The target is a peptidase M10 serralysin C-terminal domain-containing protein from Nostocales, possibly a single domain of it.

Target sequence: MNSNDTLHGGAGNDILNGGIGKDTLTGGLGTDRFDYRNLADSPLNNFDVITDFNANTDNDLFVVSTARSVFYNAGTVATLNTSLIAAKLTNTTTNTNFAANSAAQFSFGSRTFVAINDATAGFSATTDAIIEVTGLTGTLGLNNFTTT

The starting design is an 89-residue minibinder: DISENVYNNLFTLFKSLFYSVRELAKLLRELKEGKKGEDYERKEQEAKETITAMKEIIELIKEQVKKHNVSERDVLRVMRIAFEKVKRE

Predicted starting complex, target first:
Amino acid sequence: MNSNDTLHGGAGNDILNGGIGKDTLTGGLGTDRFDYRNLADSPLNNFDVITDFNANTDNDLFVVSTARSVFYNAGTVATLNTSLIAAKLTNTTTNTNFAANSAAQFSFGSRTFVAINDATAGFSATTDAIIEVTGLTGTLGLNNFTTT
Amino acid sequence: DISENVYNNLFTLFKSLFYSVRELAKLLRELKEGKKGEDYERKEQEAKETITAMKEIIELIKEQVKKHNVSERDVLRVMRIAFEKVKRE
């Protein structure tokens, strides 16, 4: 198990991988890649924080093993609880099942989160990634996920 | 009659509710037993959060039923199917 790390990419296009543990990642300027090809590195009970994700101007990226099929906003949860997150991820007007290889954004109060699913439909607190991106600039979309 | 989309939403919501019920029952049993080495305060907080989650899931179910004018019979049918699914898991 890795300790909780703080990583800074600085200027330029950086690749950041905090590994296991609750990590705080700051990409800085440029297009930065946040490596979540191992989704279990950022589970619900031990999630990473990205402090400055810039979705549009810098086009920052989540690096994932499999291309995302859908991205959507699942709305707000009153608590960071596995069953409620699962319910919210499946009870939307645009996506009803948190399908395999999908990703979604949701909020908890003023905090903003991204959920990244594995190859199994439905939310899992241990195999899916949860990443806090509070302070996100721009609007997340499928273009913010890459396999490279 | 309910559409496939409404059925799937209700089914998933009921599954989430039943998983939460199972989680809450486990937490309450552990709090009652006062298990050695367990963080009692942490487990108490988890139980409170589970109750909050259950309340919100129930509200989501009520919203689906109202929005789509789902009959009591159909609600009960979907609930039973979801319960049987969770029971097997």
């Amino acid at each position: 198990m890795n300790s909780n790390d703080t990583l800074h990419g600085g200027a330029g296009n950086d690749i950041l991988n905090g590994g296991i543990g609750k990590d705080t990642l700051t990409g800085g300027l440029g297009t930065d890649r946040f490596d979540y090809r191992n989704l279990a590195d950022s589970p619900l009970n031990n999630f990473d924080v990205i402090t400055d994700f810039n979705a549009n101007t810098d086009n920052d990226l989540f690096v994932v093993s499999t291309a995302r099929s859908v991205f959507y906003n699942a709305g707000t949860v009153a608590t960071l609880n596995t069953s409620l997150i699962a319910a919210k991820l499946t009870n939307t007007t645009t996506n009803t099942n948190f399908a395999a290889n999908s990703a979604a954004q949701f909020s908890f109060g003023s905090r903003t989160f991204v959920a990244i699913n594995d190859a199994t439909a439905g939310f899992s607190a241990t195999t899916d990634a949860i990443i806090e991106v509070t302070g996100l600039t721009g609007t997340l979309g499928l273009n913010n996920f890459t396999t490279t | 009659d309910i559409s496939e989309n409404v059925y799937n939403n209700l089914f998933t919501l009921f599954k989430s509710l039943f998983y939460s019920v199972r989680e809450l029952a486990k937490l309450l049993r552990e709090l009652k037993e006062g298990k050695k080495g367990e963080d009692y305060e942490r487990k108490e907080q988890e139980a409170k959060e589970t109750i909050t989650a259950m309340k919100e899931i129930i509200e989501l179910i009520k919203e689906q039923v109202k929005k789509h004018n789902v009959s009591e019979r159909d609600v009960l049918r979907v609930m039973r199917i979801a319960f049987e699914k969770v029971k097997r898991e």

The site is a short target helix bearing S83, L84, A86, A87 and K88, flanked by loops that include A78, N81, T90 and T92. The binder meets it with T12 and L13 from its first helix and A53, E56, I57, L60 and Q64 from its second. Every structure here, and every gain, loss or tie, is computed rather than measured. Each candidate mutates the best design so far, and its mutations carry forward only if it ranks higher.

Q: Does E23->L + A53->S + H68->K reduce how well the binder holds onto the target?

A: Yes, the predicted hold is reduced. Binder A53 packs against target N81 and L84, while E23 and H68 have no steady partner. A polar serine may suit that spot poorly, but the candidate cannot be placed reliably and the three effects cannot be separated.

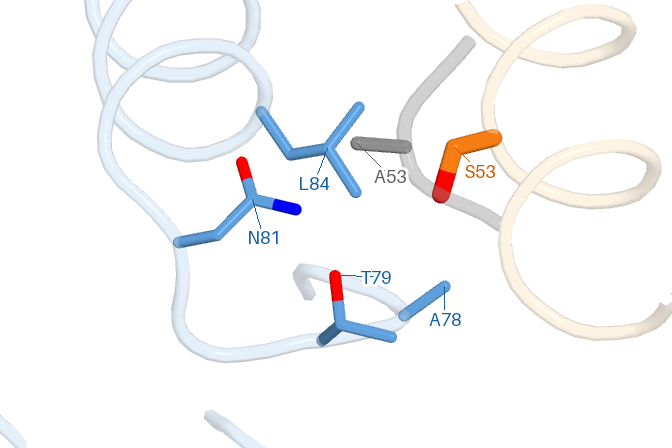
A53->S near target N81 and L84, with the old side chain gray, the new one orange and target residues blue. Here and below, any dashes link polar atoms that lie close in one sampled model; the text counts only contacts that most of the models share.

Q: Would the L60->A candidate outcompete the starting design for the target?

A: No, it is predicted to lose. Binder L60 lies against target A87, K88 and N91. No dependable model of the complex emerges, but alanine is probably too short to cover that surface.

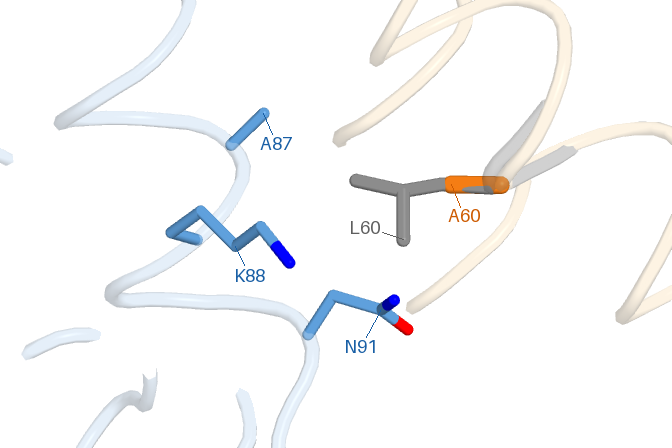
L60->A overlaid on the earlier pose, beside target A87, K88 and N91.

Q: Can you tell me whether L13->S + E23->T + T52->Q damages the interface?

A: Yes, predicted binding suffers. Binder L13 rests on target A87 and N91, whereas T52 only grazes target A78 and E23 makes no lasting contact. Losing the hydrophobic leucine is a plausible cause, though it is not isolated and the new pose is uncertain.

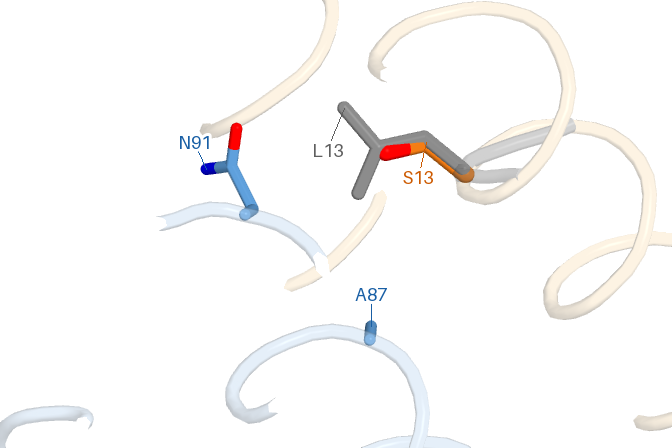
L13->S overlaid on the earlier pose, beside target A87 and N91.

Q: What happens to affinity when L13->F is introduced?

A: Predicted affinity rises. Phenylalanine keeps the contact with target A87 and trades N91 for T90. Its broad ring may cover the methyl groups of alanine and threonine better than leucine does. F13 carries forward.

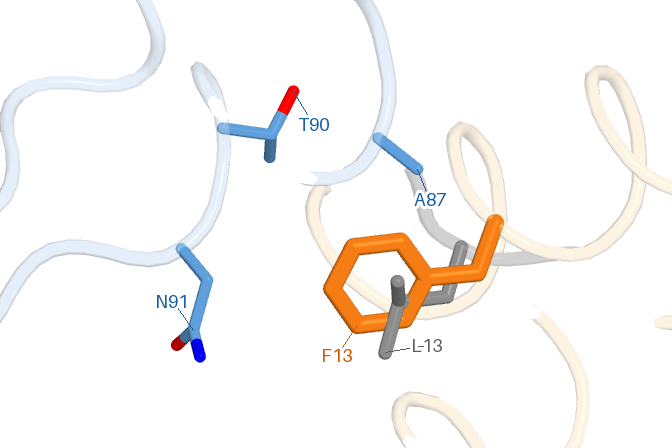
L13->F with target A87, T90 and N91.

Q: Does A53->Q loosen the binder's hold?

A: Yes, the predicted hold is far weaker, and no convincing pose is found. Alanine sits against target N81 and L84, where there is probably too little room for a long, polar glutamine.

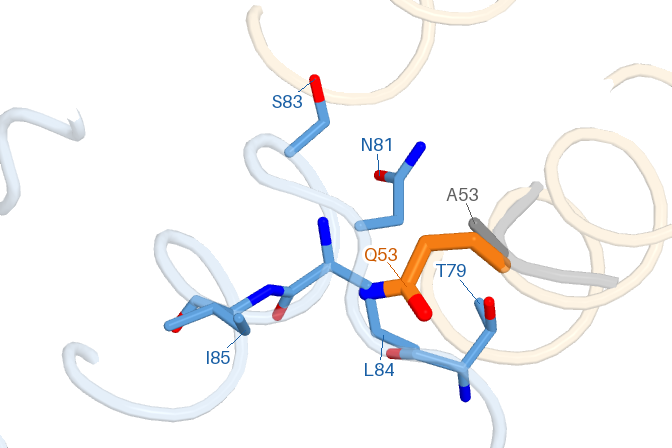
A53->Q overlaid on the earlier pose, near target N81, S83 and L84.

Q: Would E56->D outcompete the best design so far?

A: No, it is expected to lose by a wide margin. Binder E56 hydrogen-bonds to the backbone of target A78 and lies along A78 and L84. Aspartate keeps the charge but is one carbon shorter, so reach may matter, although its placement is unresolved.

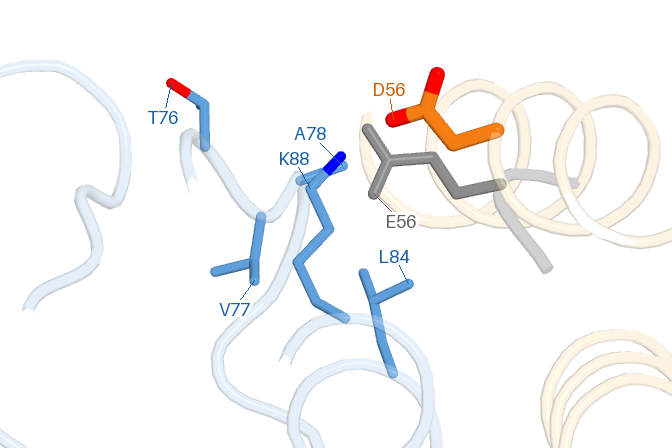
E56->D with target A78, L84 and K88.

Q: Does S16->F damage the interface?

A: No, it greatly benefits predicted binding. Serine, on the binder's first helix, hydrogen-bonds to the backbone of target S83. Phenylalanine gives up that bond and packs against S83 and A86. Elsewhere, binder N9 gains contact with target T92, and binder E56 loses its bond to target A78. Burying more of the target helix seems to outweigh both lost bonds. F16 is kept alongside F13.

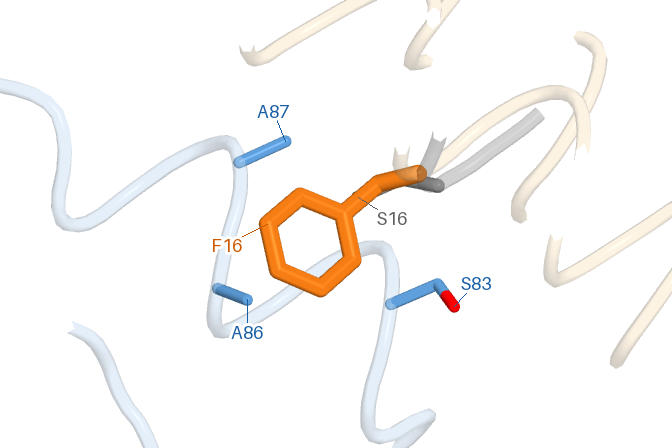
S16->F with target S83, A86 and A87.

Q: What happens to affinity with E56->M?

A: Computed affinity falls sharply. Methionine still touches target A78 and L84 and adds V77, while binder T52 loses contact with target T79. These contacts hardly explain so large a drop; the missing negative charge may contribute.

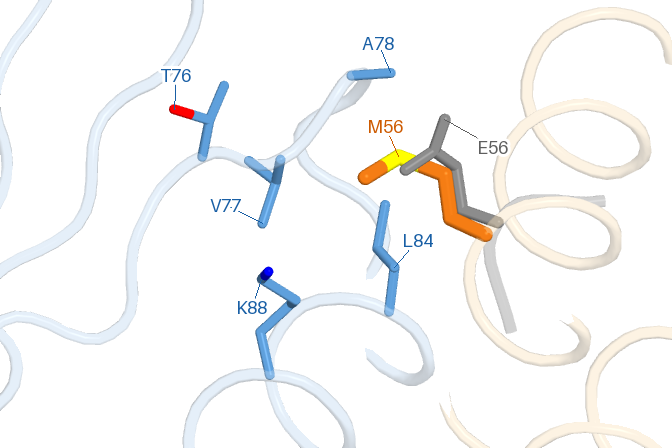
E56->M with target V77, A78, L84 and K88.

Q: Does N9->T + E56->F + I57->S reduce the binder's grip?

A: Yes, the modelled grip is much reduced, with no trustworthy pose. Beforehand, binder N9 meets target T92, E56 meets target A78 and L84, and I57 meets target S83 and L84. Changing both of these partners of L84 may disrupt the packing around it, but no single mutation can be blamed.

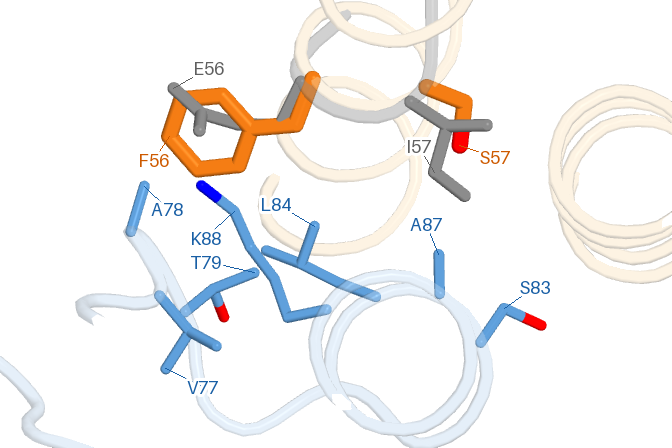
E56->F + I57->S overlaid on the earlier pose, near target A78, S83 and L84.

Q: Would F16->Y outcompete the best design so far?

A: Plausibly not; the predictions look evenly matched. Tyrosine retains target S83 and A86 and also reaches A87. The ring that both residues share probably does most of the work. F16 stays.

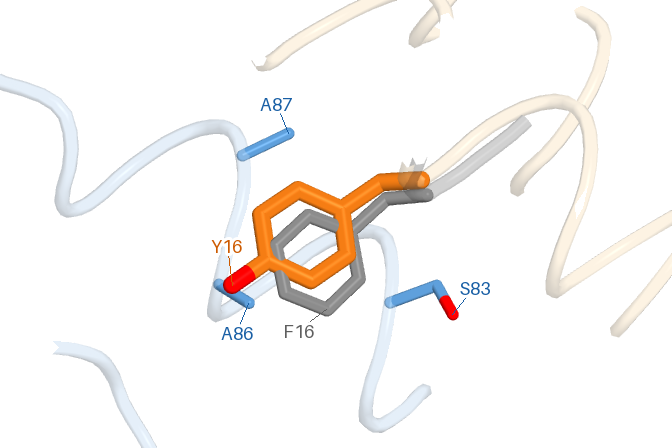
F16->Y with target S83, A86 and A87.

Q: Can you tell me whether Q64->D harms the interface?

A: Yes, binding is expected to suffer. Glutamine only brushes target T92, and aspartate has no steady partner. So faint a contact explains little, though aspartate's poor fit to helices could play a part.

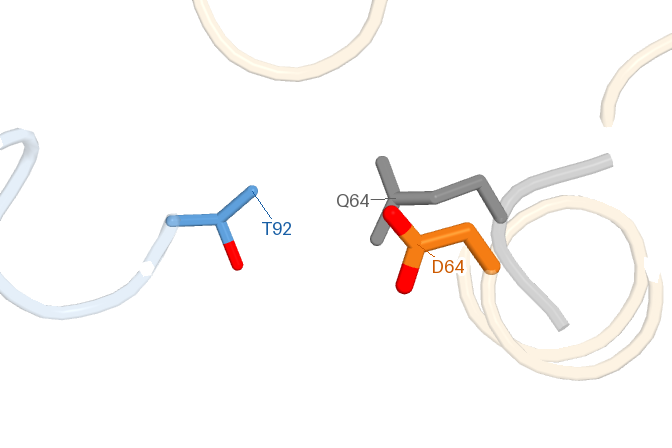
Q64->D with target T92.

Q: What happens to affinity when E23->D is introduced?

A: Predicted affinity holds about steady. Neither acid makes a lasting target contact from this spot on the binder's first helix, and the charge is unchanged, which probably explains the tie. E23 stays.

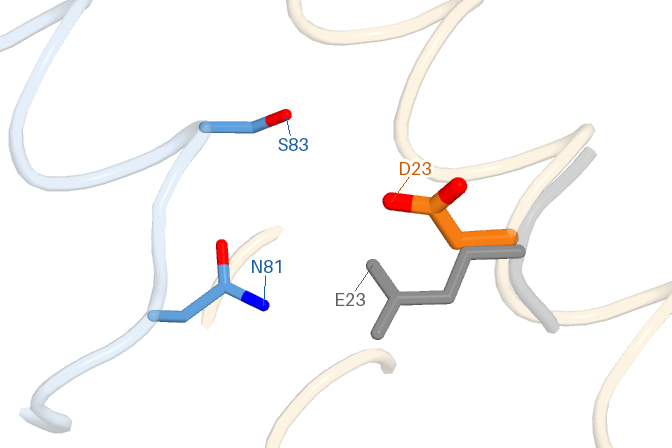
E23->D with target N81 and S83.

Q: Does F13->H weaken the binder's hold?

A: Yes, the computed hold is reduced. In the best design so far, F13 spans target A87, T90 and T92. Histidine keeps only A87, adding a hydrogen bond to its backbone. That bond apparently cannot repay the packing lost with a smaller, more polar ring.

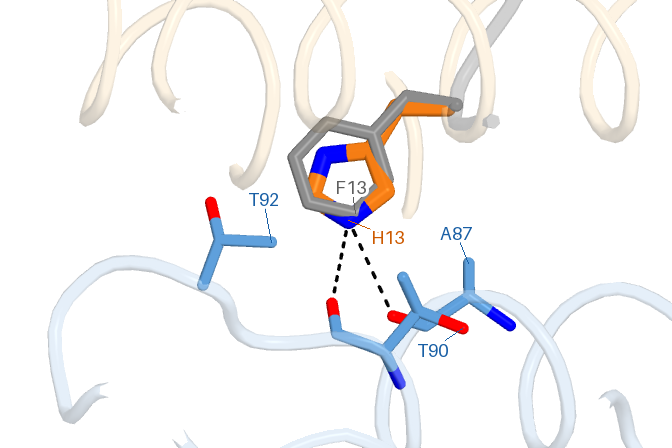
F13->H with target A87, T90 and T92.

Q: Would the F13->S candidate outcompete the best design so far?

A: No, it is predicted to lose heavily, and where it would sit is unclear. Serine presumably leaves bare the patch of target A87, T90 and T92 that the ring covers.

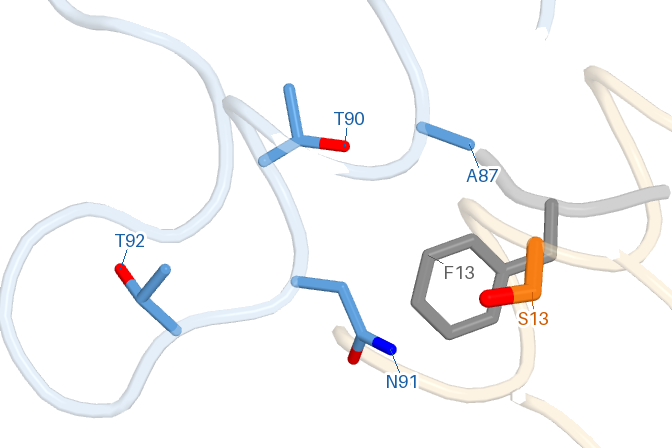
F13->S with target A87, T90, N91 and T92.

Q: Does N9->Q damage the interface?

A: Yes, modelled binding suffers. Glutamine, on the binder's first helix, keeps the packing against target T92 and adds hydrogen bonds to the T92 backbone and target N95. The contacts do not explain the loss, although exposed hydrogen bonds often gain little over bonds to water.

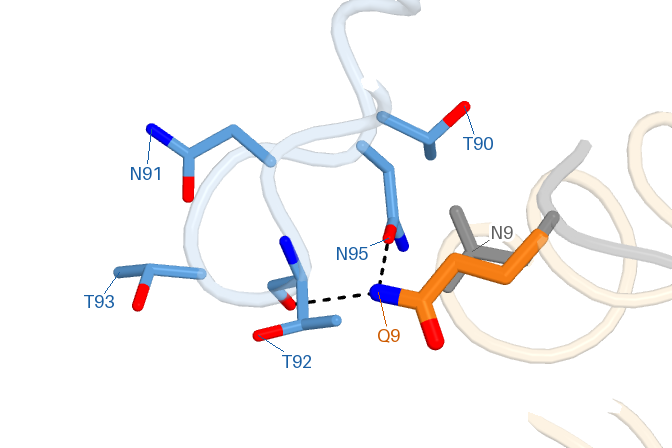
N9->Q with target T92 and N95.

Q: What happens to affinity with F13->M?

A: Predicted affinity falls steeply. Methionine touches target N91 instead of A87, T90 and T92. Binder N9 also loses target T92, and binder A53 loses target L84. Hydrophobicity alone seems insufficient, and the rigid ring may help seat both binder helices.

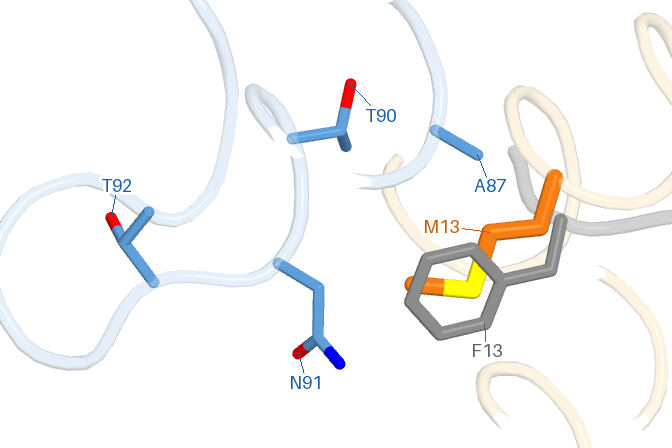
F13->M with target A87, T90, N91 and T92.

Q: Does I57->W reduce how well the binder holds on?

A: Yes, the expected hold is far weaker. Isoleucine fits against target S83 and L84. Tryptophan is probably too bulky for that space, though there is no reliable pose to confirm a clash.

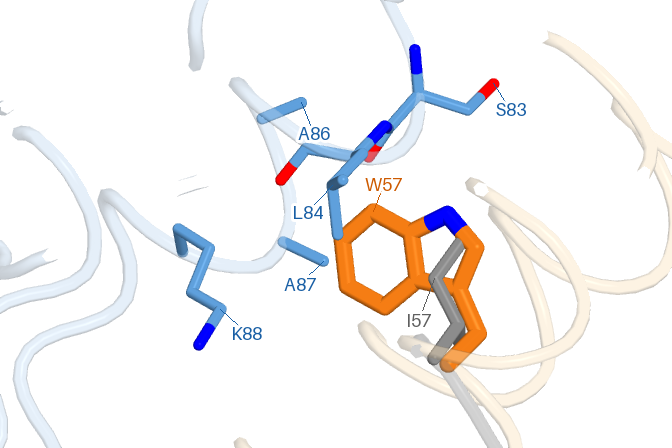
I57->W overlaid on the earlier pose, near target S83, L84 and A87.

Q: Would F16->Y + S20->D + Q64->F outcompete the best design so far?

A: Yes, it is predicted to win. On the binder's first helix, S20 scarcely reaches target S83, whereas D20 hydrogen-bonds to target N81 and S83, whose amide and hydroxyl groups suit a carboxylate. Binder Y16 adds target A87 to its contacts, and F64, like glutamine, only skims target T92. Binder E56 regains its bond to the target A78 backbone, while binder T52 loses target T79. Since F16->Y alone is neutral, D20 is a plausible contributor, but no candidate isolates it. All three mutations are kept.

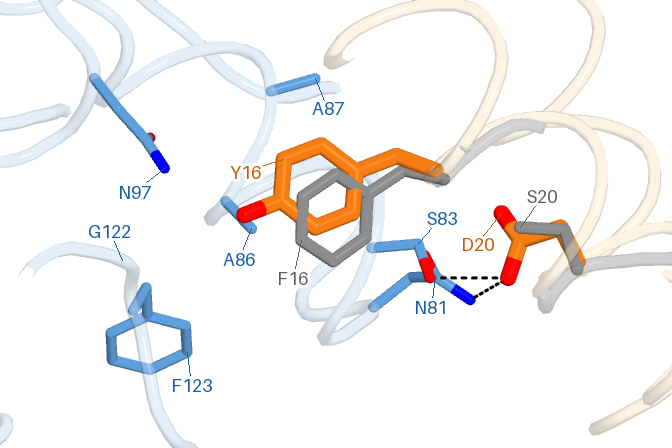
F16->Y + S20->D with target N81, S83, A86 and A87.

The best design overall carries L13->F + S16->Y + S20->D + Q64->F. It ranks far above the start, and its interface is predicted with confidence.

Final sequence: DISENVYNNLFTFFKYLFYDVRELAKLLRELKEGKKGEDYERKEQEAKETITAMKEIIELIKEFVKKHNVSERDVLRVMRIAFEKVKRE

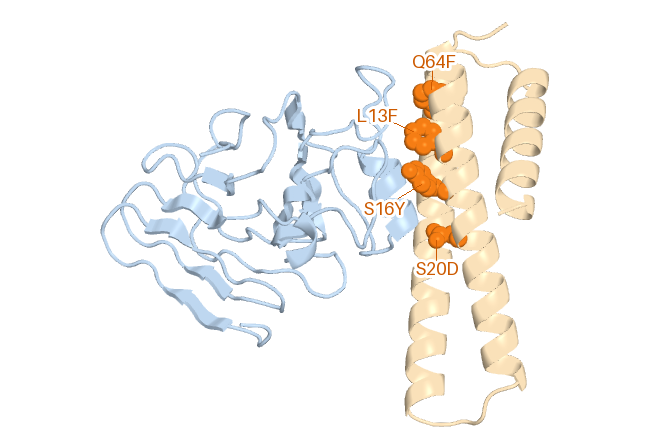
The whole final complex, with the target pale blue, the binder pale orange and side chains that differ from the start as orange spheres.

The predictions favor a binder that lays aromatic rings over the target's short helix. Binder position 13 does best with phenylalanine against target A87 and T90, ahead of leucine, histidine, methionine or serine. Position 16 takes phenylalanine or tyrosine over target S83 and A86. Aspartate at binder position 20 offers hydrogen bonds to target N81 and S83, though it and F64 are supported only in combination.

On the binder's second helix, the predictions favor keeping a close fit around target L84: a small A53, a glutamate at 56 that also reaches target A78, and a medium-sized hydrophobic I57, with L60 covering target A87 and K88. They disfavor bulk at binder positions 53 and 57, a shorter or uncharged side chain at 56, trimming L60, glutamine at 9 and aspartate at 64. They also warn against trading good ring packing for an extra hydrogen bond.